User: The target is a TfoX/Sxy family protein from a Deltaproteobacteria bacterium: MSHLDEGVVGRYALPGSDHTAWKPAPPDLVSLFDRVVPADPAVERRKMFGYPAVFVKGHMFAGLHEDRLVLRLGGDALAEVKQRGAQDFEPMPGRPMKGWVVVPRDVLADVGLTGRWITRALRHVSQMPPKVKRPKAKKTATRRPR

The starting design is a 66-residue minibinder: GPMTEEEFQEFMRRRFPREYERFERRERRRRRRTGEEEGEAAQRAFSRFMERMIDLEIELNDRLFQ

Computed backbone of the complex, before any changes:
């Protein structure tokens, strides 16, 4: 019998020590996302913090976060989607990511419309220069202690 | 429910300590220089931080699943 079952667990059961990744996306939303992602060969599917996400030229243009679908847009498309009720995407409360919005529920209810908005995000981000991979640091992090 | 601010900060400090520390340091410098807590500059800084986090997560996943 292990004495670790109660006492040690109790001392490690601090709120901060139980911090986990973001809550998984609902299966229905994952299925919707899989259906609406463009079949363009330039689109790369990845997992980001456990969520499905899509990239073009190394830039993310759409993905899931918790129970939300988020898109990267700019210019007129960004203004238009906000007029349809989209709000800024805030991965942390009060901290919006510039150009990122949450797809409104009435758009999500329309698979075709959702797909058209994701395609607009693809077009927007496709105009960016390809992302250059960052090299790893070649030397120790610092010559002096922090 | 959604991750709280405190949970987000702790997650970033544990998973990406160097990038989180760098972001916090840059934000303290910007705030001292401008006096602004929020606004367009703060939004741009947070967006750059999140873009860096996305890059690091890709690199981590590529190494784990190679």
């Amino acid at each position: 019998m292990s004495h670790l079952d109660e006492g040690v667990v109790g001392r490690y059961a601090l709120p901060g020590s139980d911090h986990t990744a973001w809550k998984p996306a609902p299966p229905d939303l994952v299925s919707l996302f899989d259906r609406v992602v463009p079949a363009d060969p330039a689109v790369e599917r990845r997992k980001m913090f456990g969520y499905p996400a899509v990239f073009v030229k190394g830039h993310m243009f759409a993905g899931l976060h918790e129970d939300r679908l988020v898109l990267r847009l700019g210019g007129d498309a960004l203004a238009e989607v906000k007029q349809r009720g989209a709000q800024d995407f805030e991965p942390m409360p009060g901290r919006p990511m510039k150009g990122w919005v949450v797809v409104p529920r009435d758009v999500l209810a329309d698979v075709g419309l959702t797909g058209r908005w994701i395609t607009r995000a693809l077009r927007h981000v496709s105009q960016m220069p390809p992302k250059v991979k960052r090299p790893k640091a070649k030397k120790t992090a610092t010559r002096r202690p922090r | 429910g959604p991750m709280t601010e405190e949970e987000f900060q702790e997650f970033m400090r544990r998973r990406f300590p160097r990038e989180y520390e760098r972001f916090e340091r840059r934000e303290r410098r910007r705030r001292r220089r401008t006096g602004e807590e929020e606004g367009e500059a703060a939004q741009r800084a947070f967006s750059r931080f999140m873009e860096r986090m996305i890059d690091l997560e890709i690199e981590l996943n590529d190494r784990l699943f190679q």

Where does it sit?

Reply: Its helix 1 lies against target Ala21, Trp22, Phe49, Pro91 and Met92. Helix 3 runs from the target's Pro91 to Lys98 loop across Met48 and Phe55, forming salt bridges with target Arg46, Arg72 and Lys131. All structures here, and all gains, losses and neutral effects, are computed rather than measured.

User: What does Gly1Ser/Glu51Ile/Glu59Asp do to the binder?

Reply: It is predicted to diminish binding greatly, leaving no reliable pose. Binder Gly1 and Glu59 only graze the target, whereas Glu51 in helix 3 pairs with target Arg72 and Lys131. Isoleucine cannot form those salt bridges, which is the likeliest cause. The starting design remains the reference, the best so far.

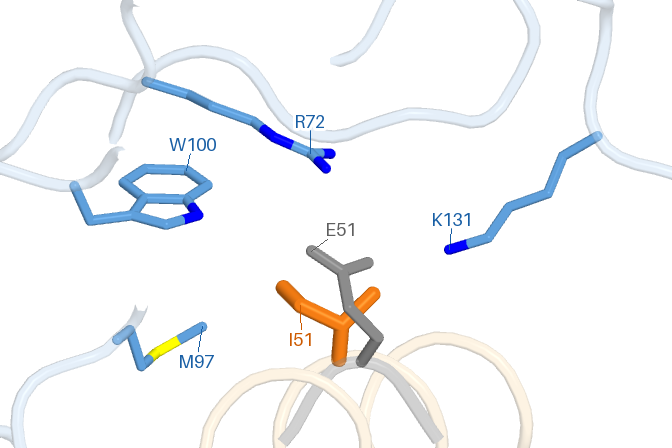
Glu51Ile is overlaid on the reference pose near target Arg72 and Lys131, with the old side chain gray, the new orange and target residues blue. Throughout, dashed lines are the polar contacts of just the one model drawn; the text follows the consensus of the predictions, so the two can differ.

User: What about Glu10Arg/Ile58Val?

Reply: Predicted affinity increases, making this candidate the reference. In helix 3, the smaller valine keeps isoleucine's contacts with target Arg46, Met48 and Phe55. Binder position 10 has no stable contact either way. Binder Met12 gains target Trp22 while binder Phe46 loses target Met97, so the contacts offer no clear explanation.

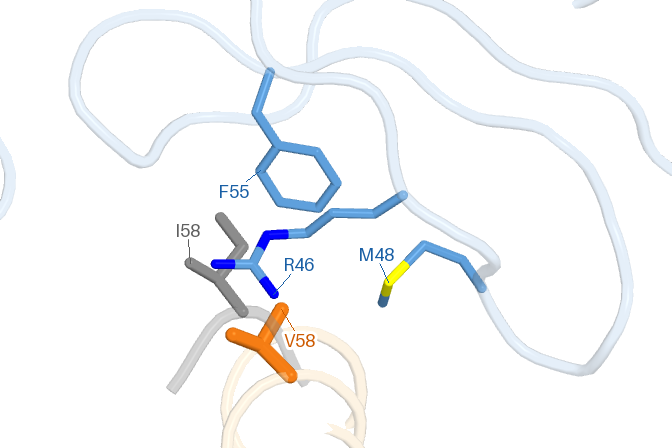
Ile58Val is shown with target Arg46, Met48 and Phe55.

User: And Ala42Gly/Glu59Arg/Phe65Gly?

Reply: These helix 3 mutations are predicted to be harmless, but are not kept. Position 42 still skims target Arg95, and positions 59 and 65 have no lasting contact before or after.

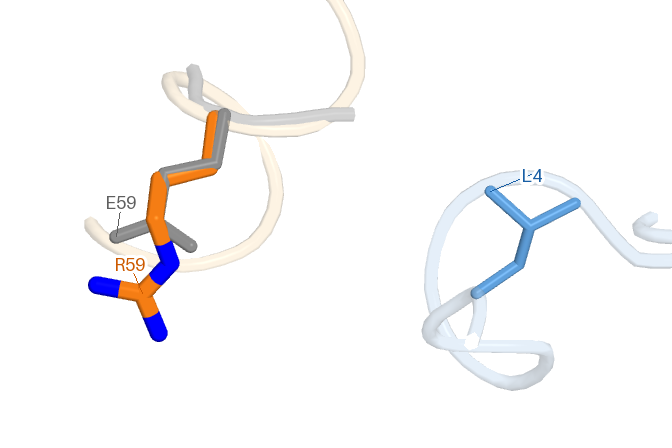
Glu59Arg is shown with target Leu4.

User: How does Gly1Met/Pro2Ser/Thr4Ser fare?

Reply: Predicted affinity is about the same, so the reference stands. Old and new residues at this end of the binder touch the target lightly at most, which may explain the indifference.

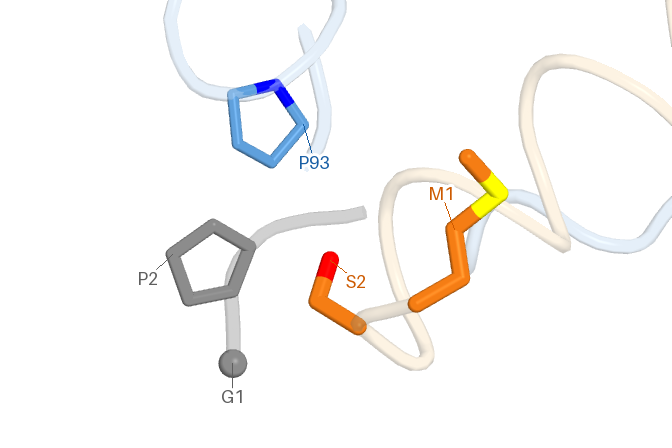
Gly1Met/Pro2Ser appears with target Pro93, the old binder overlaid on the new pose.

User: What happens with Pro2Tyr/Arg63Trp?

Reply: The modelled interaction gets weaker, and the candidate is dropped. Binder Tyr2 rests against target Arg68, while position 63 stays uninvolved. However, binder Met3 loses a backbone hydrogen bond to target Glu66, and helix 1 loses contacts with target Thr20 and Trp22, possibly outweighing the new packing.

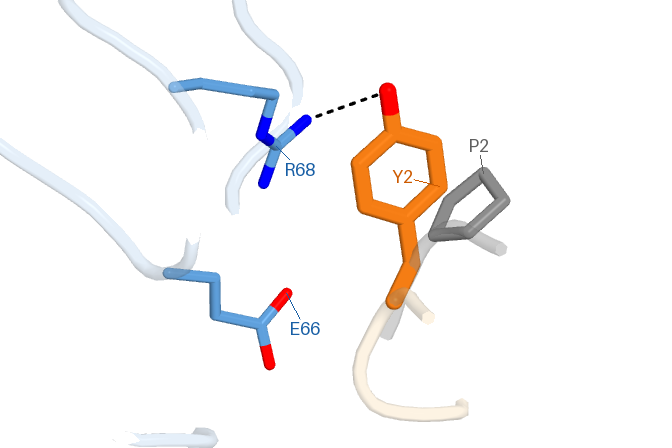
Pro2Tyr is shown with target Glu66 and Arg68.

User: And Glu57Leu/Arg63Lys?

Reply: This is computed to be highly unfavorable, with no dependable pose, and is discarded. Binder Glu57 in helix 3 lies against target Met48 and Phe49 and hydrogen-bonds to the latter's backbone. Leucine's side chain cannot make that bond, a likelier cause than the conservative swap at noncontacting position 63.

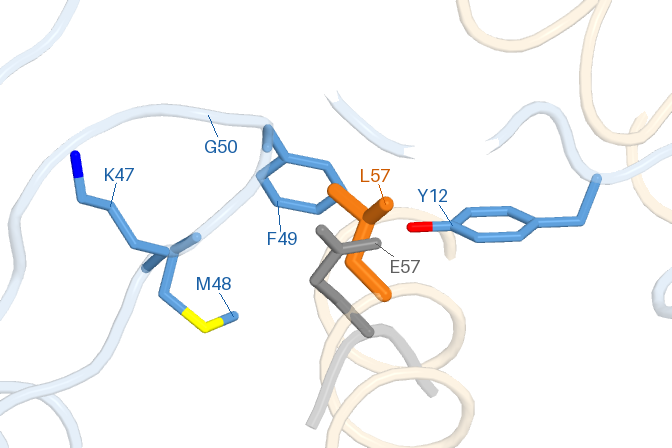
Glu57Leu is overlaid on the reference pose beside target Met48 and Phe49.

User: What does Arg63Ile/Phe65Tyr do?

Reply: It is computed to be neutral, and the reference stays. These previously uninvolved positions now brush target Tyr12 and Pro15, respectively. Other contacts appear around target Tyr12 and Ala13 and one with target Trp22 disappears, without net benefit.

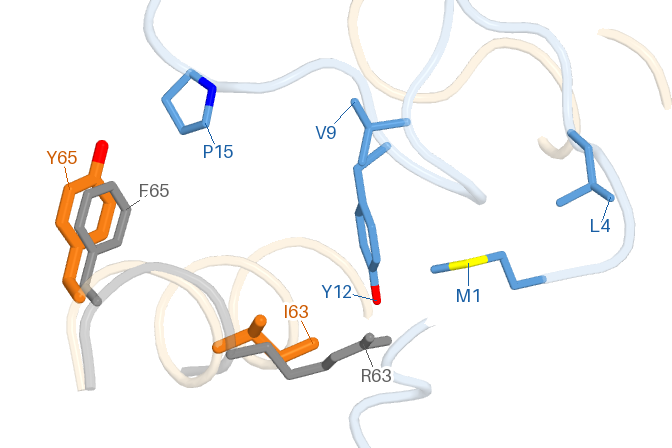
Arg63Ile/Phe65Tyr is shown with target Tyr12 and Pro15.

User: How about Pro2Ser/Glu7Ala?

Reply: It is predicted to boost binding and becomes the reference. Binder Glu7 in helix 1 has no stable partner, but alanine nestles against target Ala21. The pose shifts, binder Ser2 grazes target Pro93, and binder Ile54 reaches target Phe49, although some helix 1 contacts go. Since Pro2Ser also occurs in a neutral candidate, alanine is the likelier contributor, though it is not isolated.

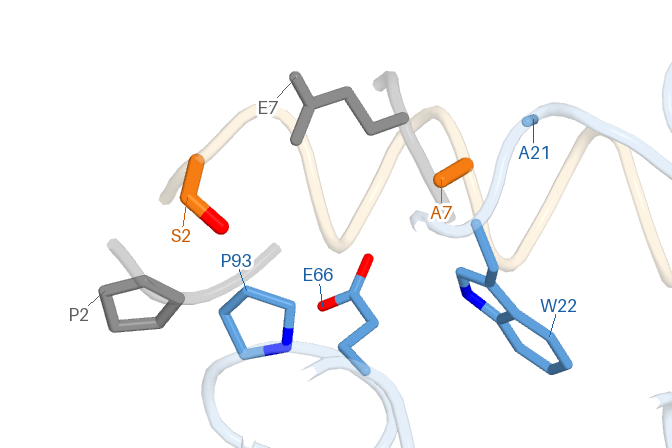
Pro2Ser/Glu7Ala is shown with target Ala21, Trp22, Glu66 and Pro93.

User: And Glu5Leu/Ala7Leu/Arg10Tyr?

Reply: Predicted affinity decreases, so the reference holds. Binder Leu5 adds contact with target Pro93, but position 7 moves from target Ala21 to Thr20, and position 10 trades a salt bridge with target Asp18 for packing against Thr20. The pose shifts, separating binder Ile54 from target Phe49. Added bulk and lost charge pairing may both matter.

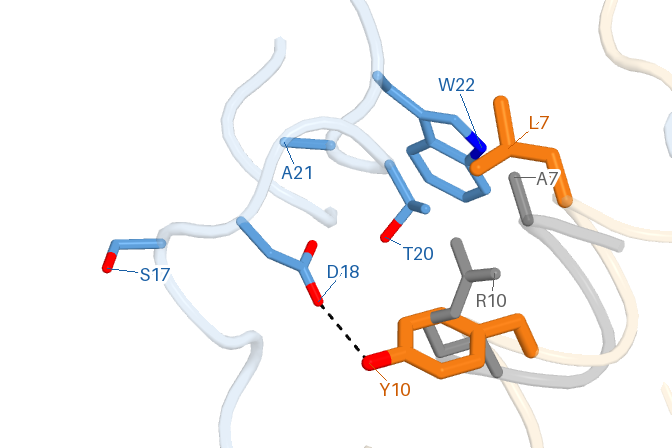
Ala7Leu/Arg10Tyr is shown with target Asp18, Thr20 and Ala21.

User: What comes of Phe46Trp/Leu64Gln?

Reply: The pair is predicted to be harmful and is not kept. In helix 3, tryptophan retains contact with target Pro91, Met92 and Arg95 and adds hydrogen bonds to that loop's backbone. Binder position 64 loses a faint contact with target Arg11, and binder Met50 loses target Pro91. The larger ring may disturb neighboring packing.

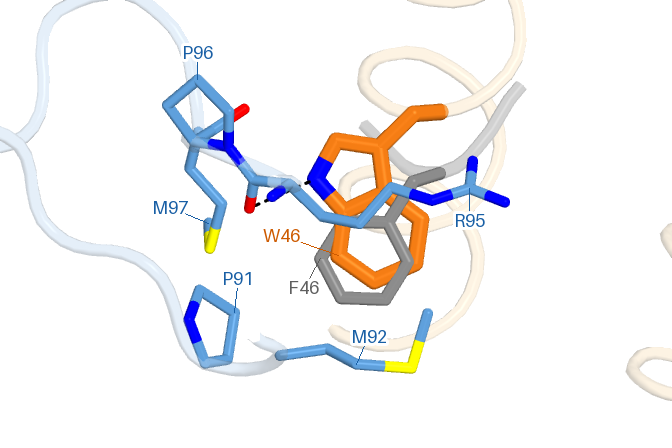
Phe46Trp is shown with target Pro91, Met92, Arg95 and Pro96.

User: And Ser47Trp/Glu57Leu?

Reply: The modelled interaction gets much weaker, with no credible pose, so the reference is unchanged. Binder Ser47 and Glu57 hydrogen-bond to the target backbone at Lys98 and Phe49, respectively. Both partners are replaced, and either loss could be responsible.

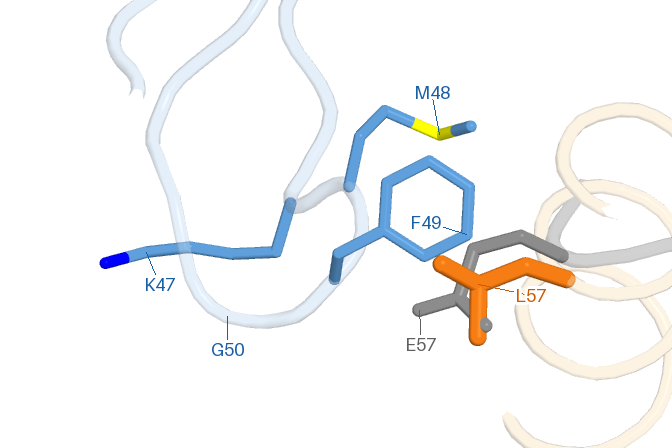
Glu57Leu is overlaid on the reference pose near target Lys47, Met48 and Phe49.

User: What about Gln43Leu/Ser47Asn/Asn61Gln?

Reply: This candidate is computed to be favorable and becomes the reference. Binder Leu43 keeps contact with target Pro96 and adds Arg95. Binder Asn47 bonds to the target backbone at Pro96 as well as Lys98. The longer binder Gln61 keeps the bond to target Lys47's backbone and adds one to Arg46. Each extends an existing helix 3 contact, so all may contribute.

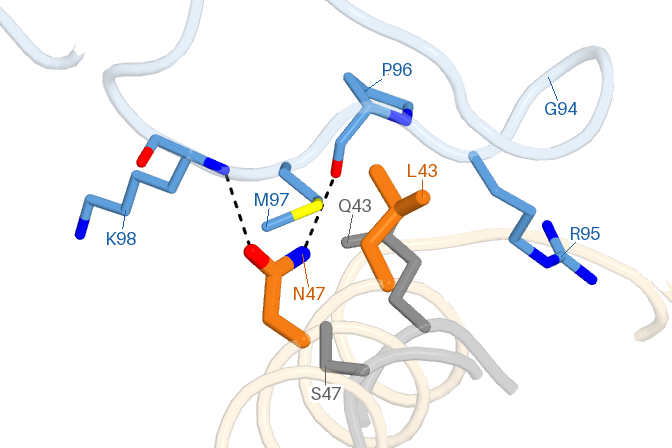
Gln43Leu/Ser47Asn is shown with target Arg95, Pro96 and Lys98.

User: How does Phe46Gln/Val58Asp/Asp62Glu compare?

Reply: Predicted affinity decreases sharply, no trustworthy pose emerges, and the candidate is dropped. Binder Phe46 covers target Pro91 and Arg95, while binder Val58 meets target Arg46, Met48 and Phe55. Polar replacements probably suit these largely nonpolar contacts poorly. Lengthening binder Asp62 might also strain its salt bridge with target Arg46.

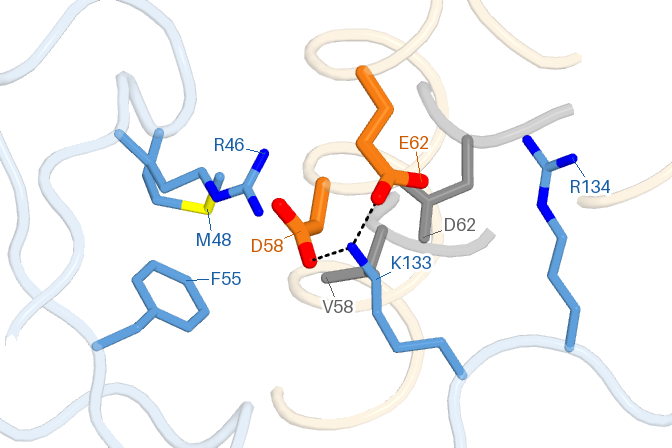
Val58Asp/Asp62Glu is shown with target Arg46, Met48 and Phe55.

User: And Thr4Ser/Ala7Gln/Leu43Gln?

Reply: It is predicted to be very harmful and is set aside. Binder Ser4 still grazes target Pro93, binder Gln7 still meets target Ala21, and binder Gln43 bonds to target Pro96's backbone. But the pose shifts: binder Arg10 and Asn47 lose hydrogen bonds to target Thr20 and Pro96, and binder Met53 leaves target Phe49. That rearrangement may explain the drop.

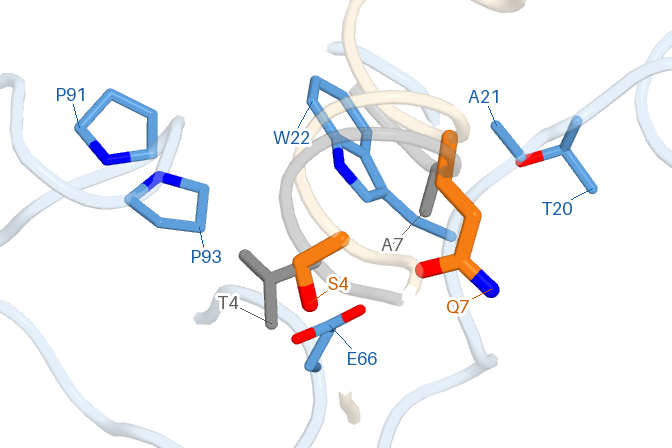
Thr4Ser/Ala7Gln is shown with target Thr20, Ala21 and Pro93.

User: What does Glu5Lys/Glu57Trp/Gln61Tyr do?

Reply: It is predicted to diminish binding severely, without a convincing pose, so the reference stays. Binder Glu5 lies against target Met92, and binder Glu57 and Gln61 bond to the target backbone at Phe49 and Lys47. Bulky aromatics probably cannot reproduce those bonds, though the charge reversal could also matter.

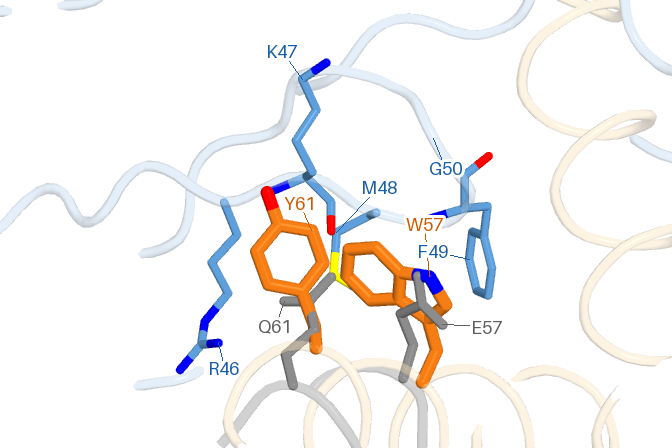
Glu57Trp/Gln61Tyr is overlaid on the reference pose beside target Arg46, Lys47 and Phe49.

User: And Gly1Gln/Thr4Ala/Glu6Arg?

Reply: The modelled interaction gets stronger, giving a new reference. Binder Ala4 settles against target Pro93, which threonine only brushes. Position 1 stays free, and position 6 keeps its contact with target Thr20. Closer packing is a plausible reason, but altered charge may contribute.

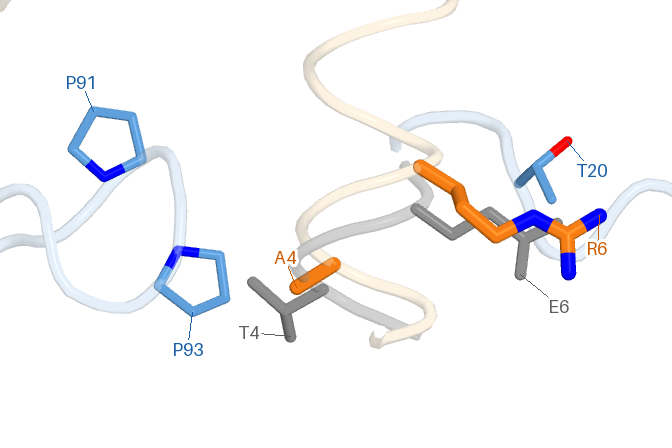
Thr4Ala/Glu6Arg is shown with target Thr20, Pro91 and Pro93.

User: What about Met3Ser/Ala4Val/Ala7Met?

Reply: This is computed to be unfavorable and is not kept. Binder position 3 loses target His19, position 4 still meets target Pro93, and position 7 moves from target Thr20 and Ala21 to Trp22. Lost packing or extra bulk could be responsible.

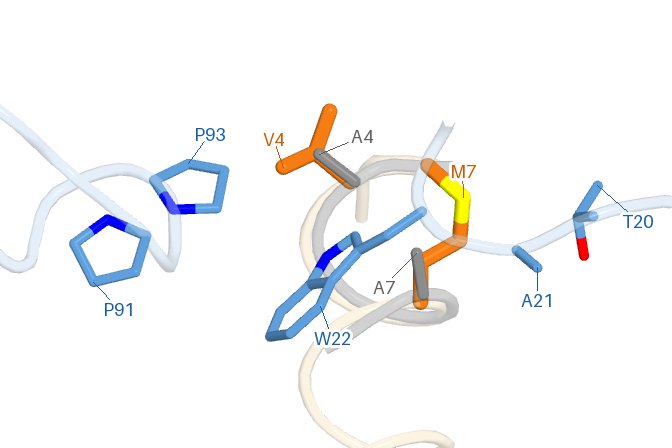
Ala4Val/Ala7Met is shown with target Thr20, Ala21, Trp22 and Pro93.

User: Which design is best overall?

Reply: The current reference: QSMAERAFQRFMRRRFPREYERFERRERRRRRRTGEEEGEAALRAFNRFMERMIDLEVELQDRLFQ

It carries Gly1Gln/Pro2Ser/Thr4Ala/Glu6Arg/Glu7Ala/Glu10Arg/Gln43Leu/Ser47Asn/Ile58Val/Asn61Gln. Its predicted binding is far stronger than the starting design's, and its interface is modelled with confidence.

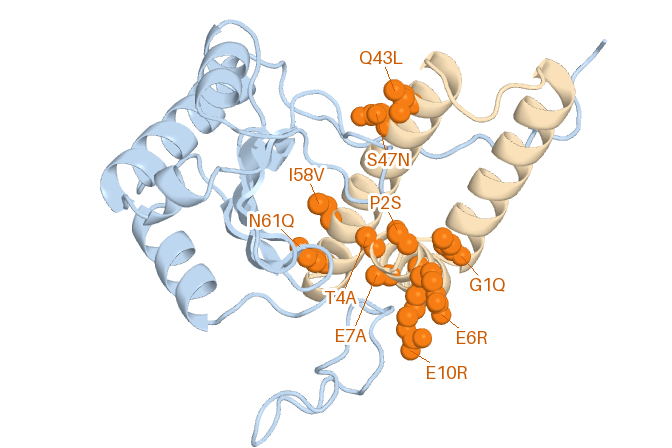
The final complex shows the target in pale blue and the binder in pale orange, with mutated side chains as orange spheres.

User: What does this target want from a binder?

Reply: The predictions favor a nonpolar core edged by polar anchors, although grouped mutations leave individual roles inferred. Binder Phe8, Phe11 and Phe46 cover target Trp22, Phe49, Pro91 and Met92, while binder Ile54 and Val58 cover target Met48 and Phe55, and binder Leu43 meets target Arg95 and Pro96. Binder Asn47, Glu57 and Gln61 hydrogen-bond to the target backbone. Acidic residues at binder positions 51, 55 and 62 complement target Lys131 and Arg46, and binder Arg10 pairs with target Asp18. Small alanines appear to suit binder positions 4 and 7.

The predictions argue against replacing binder Glu51 or Glu57 with hydrophobic residues, making positions 46 and 58 polar, or enlarging positions 7 and 46.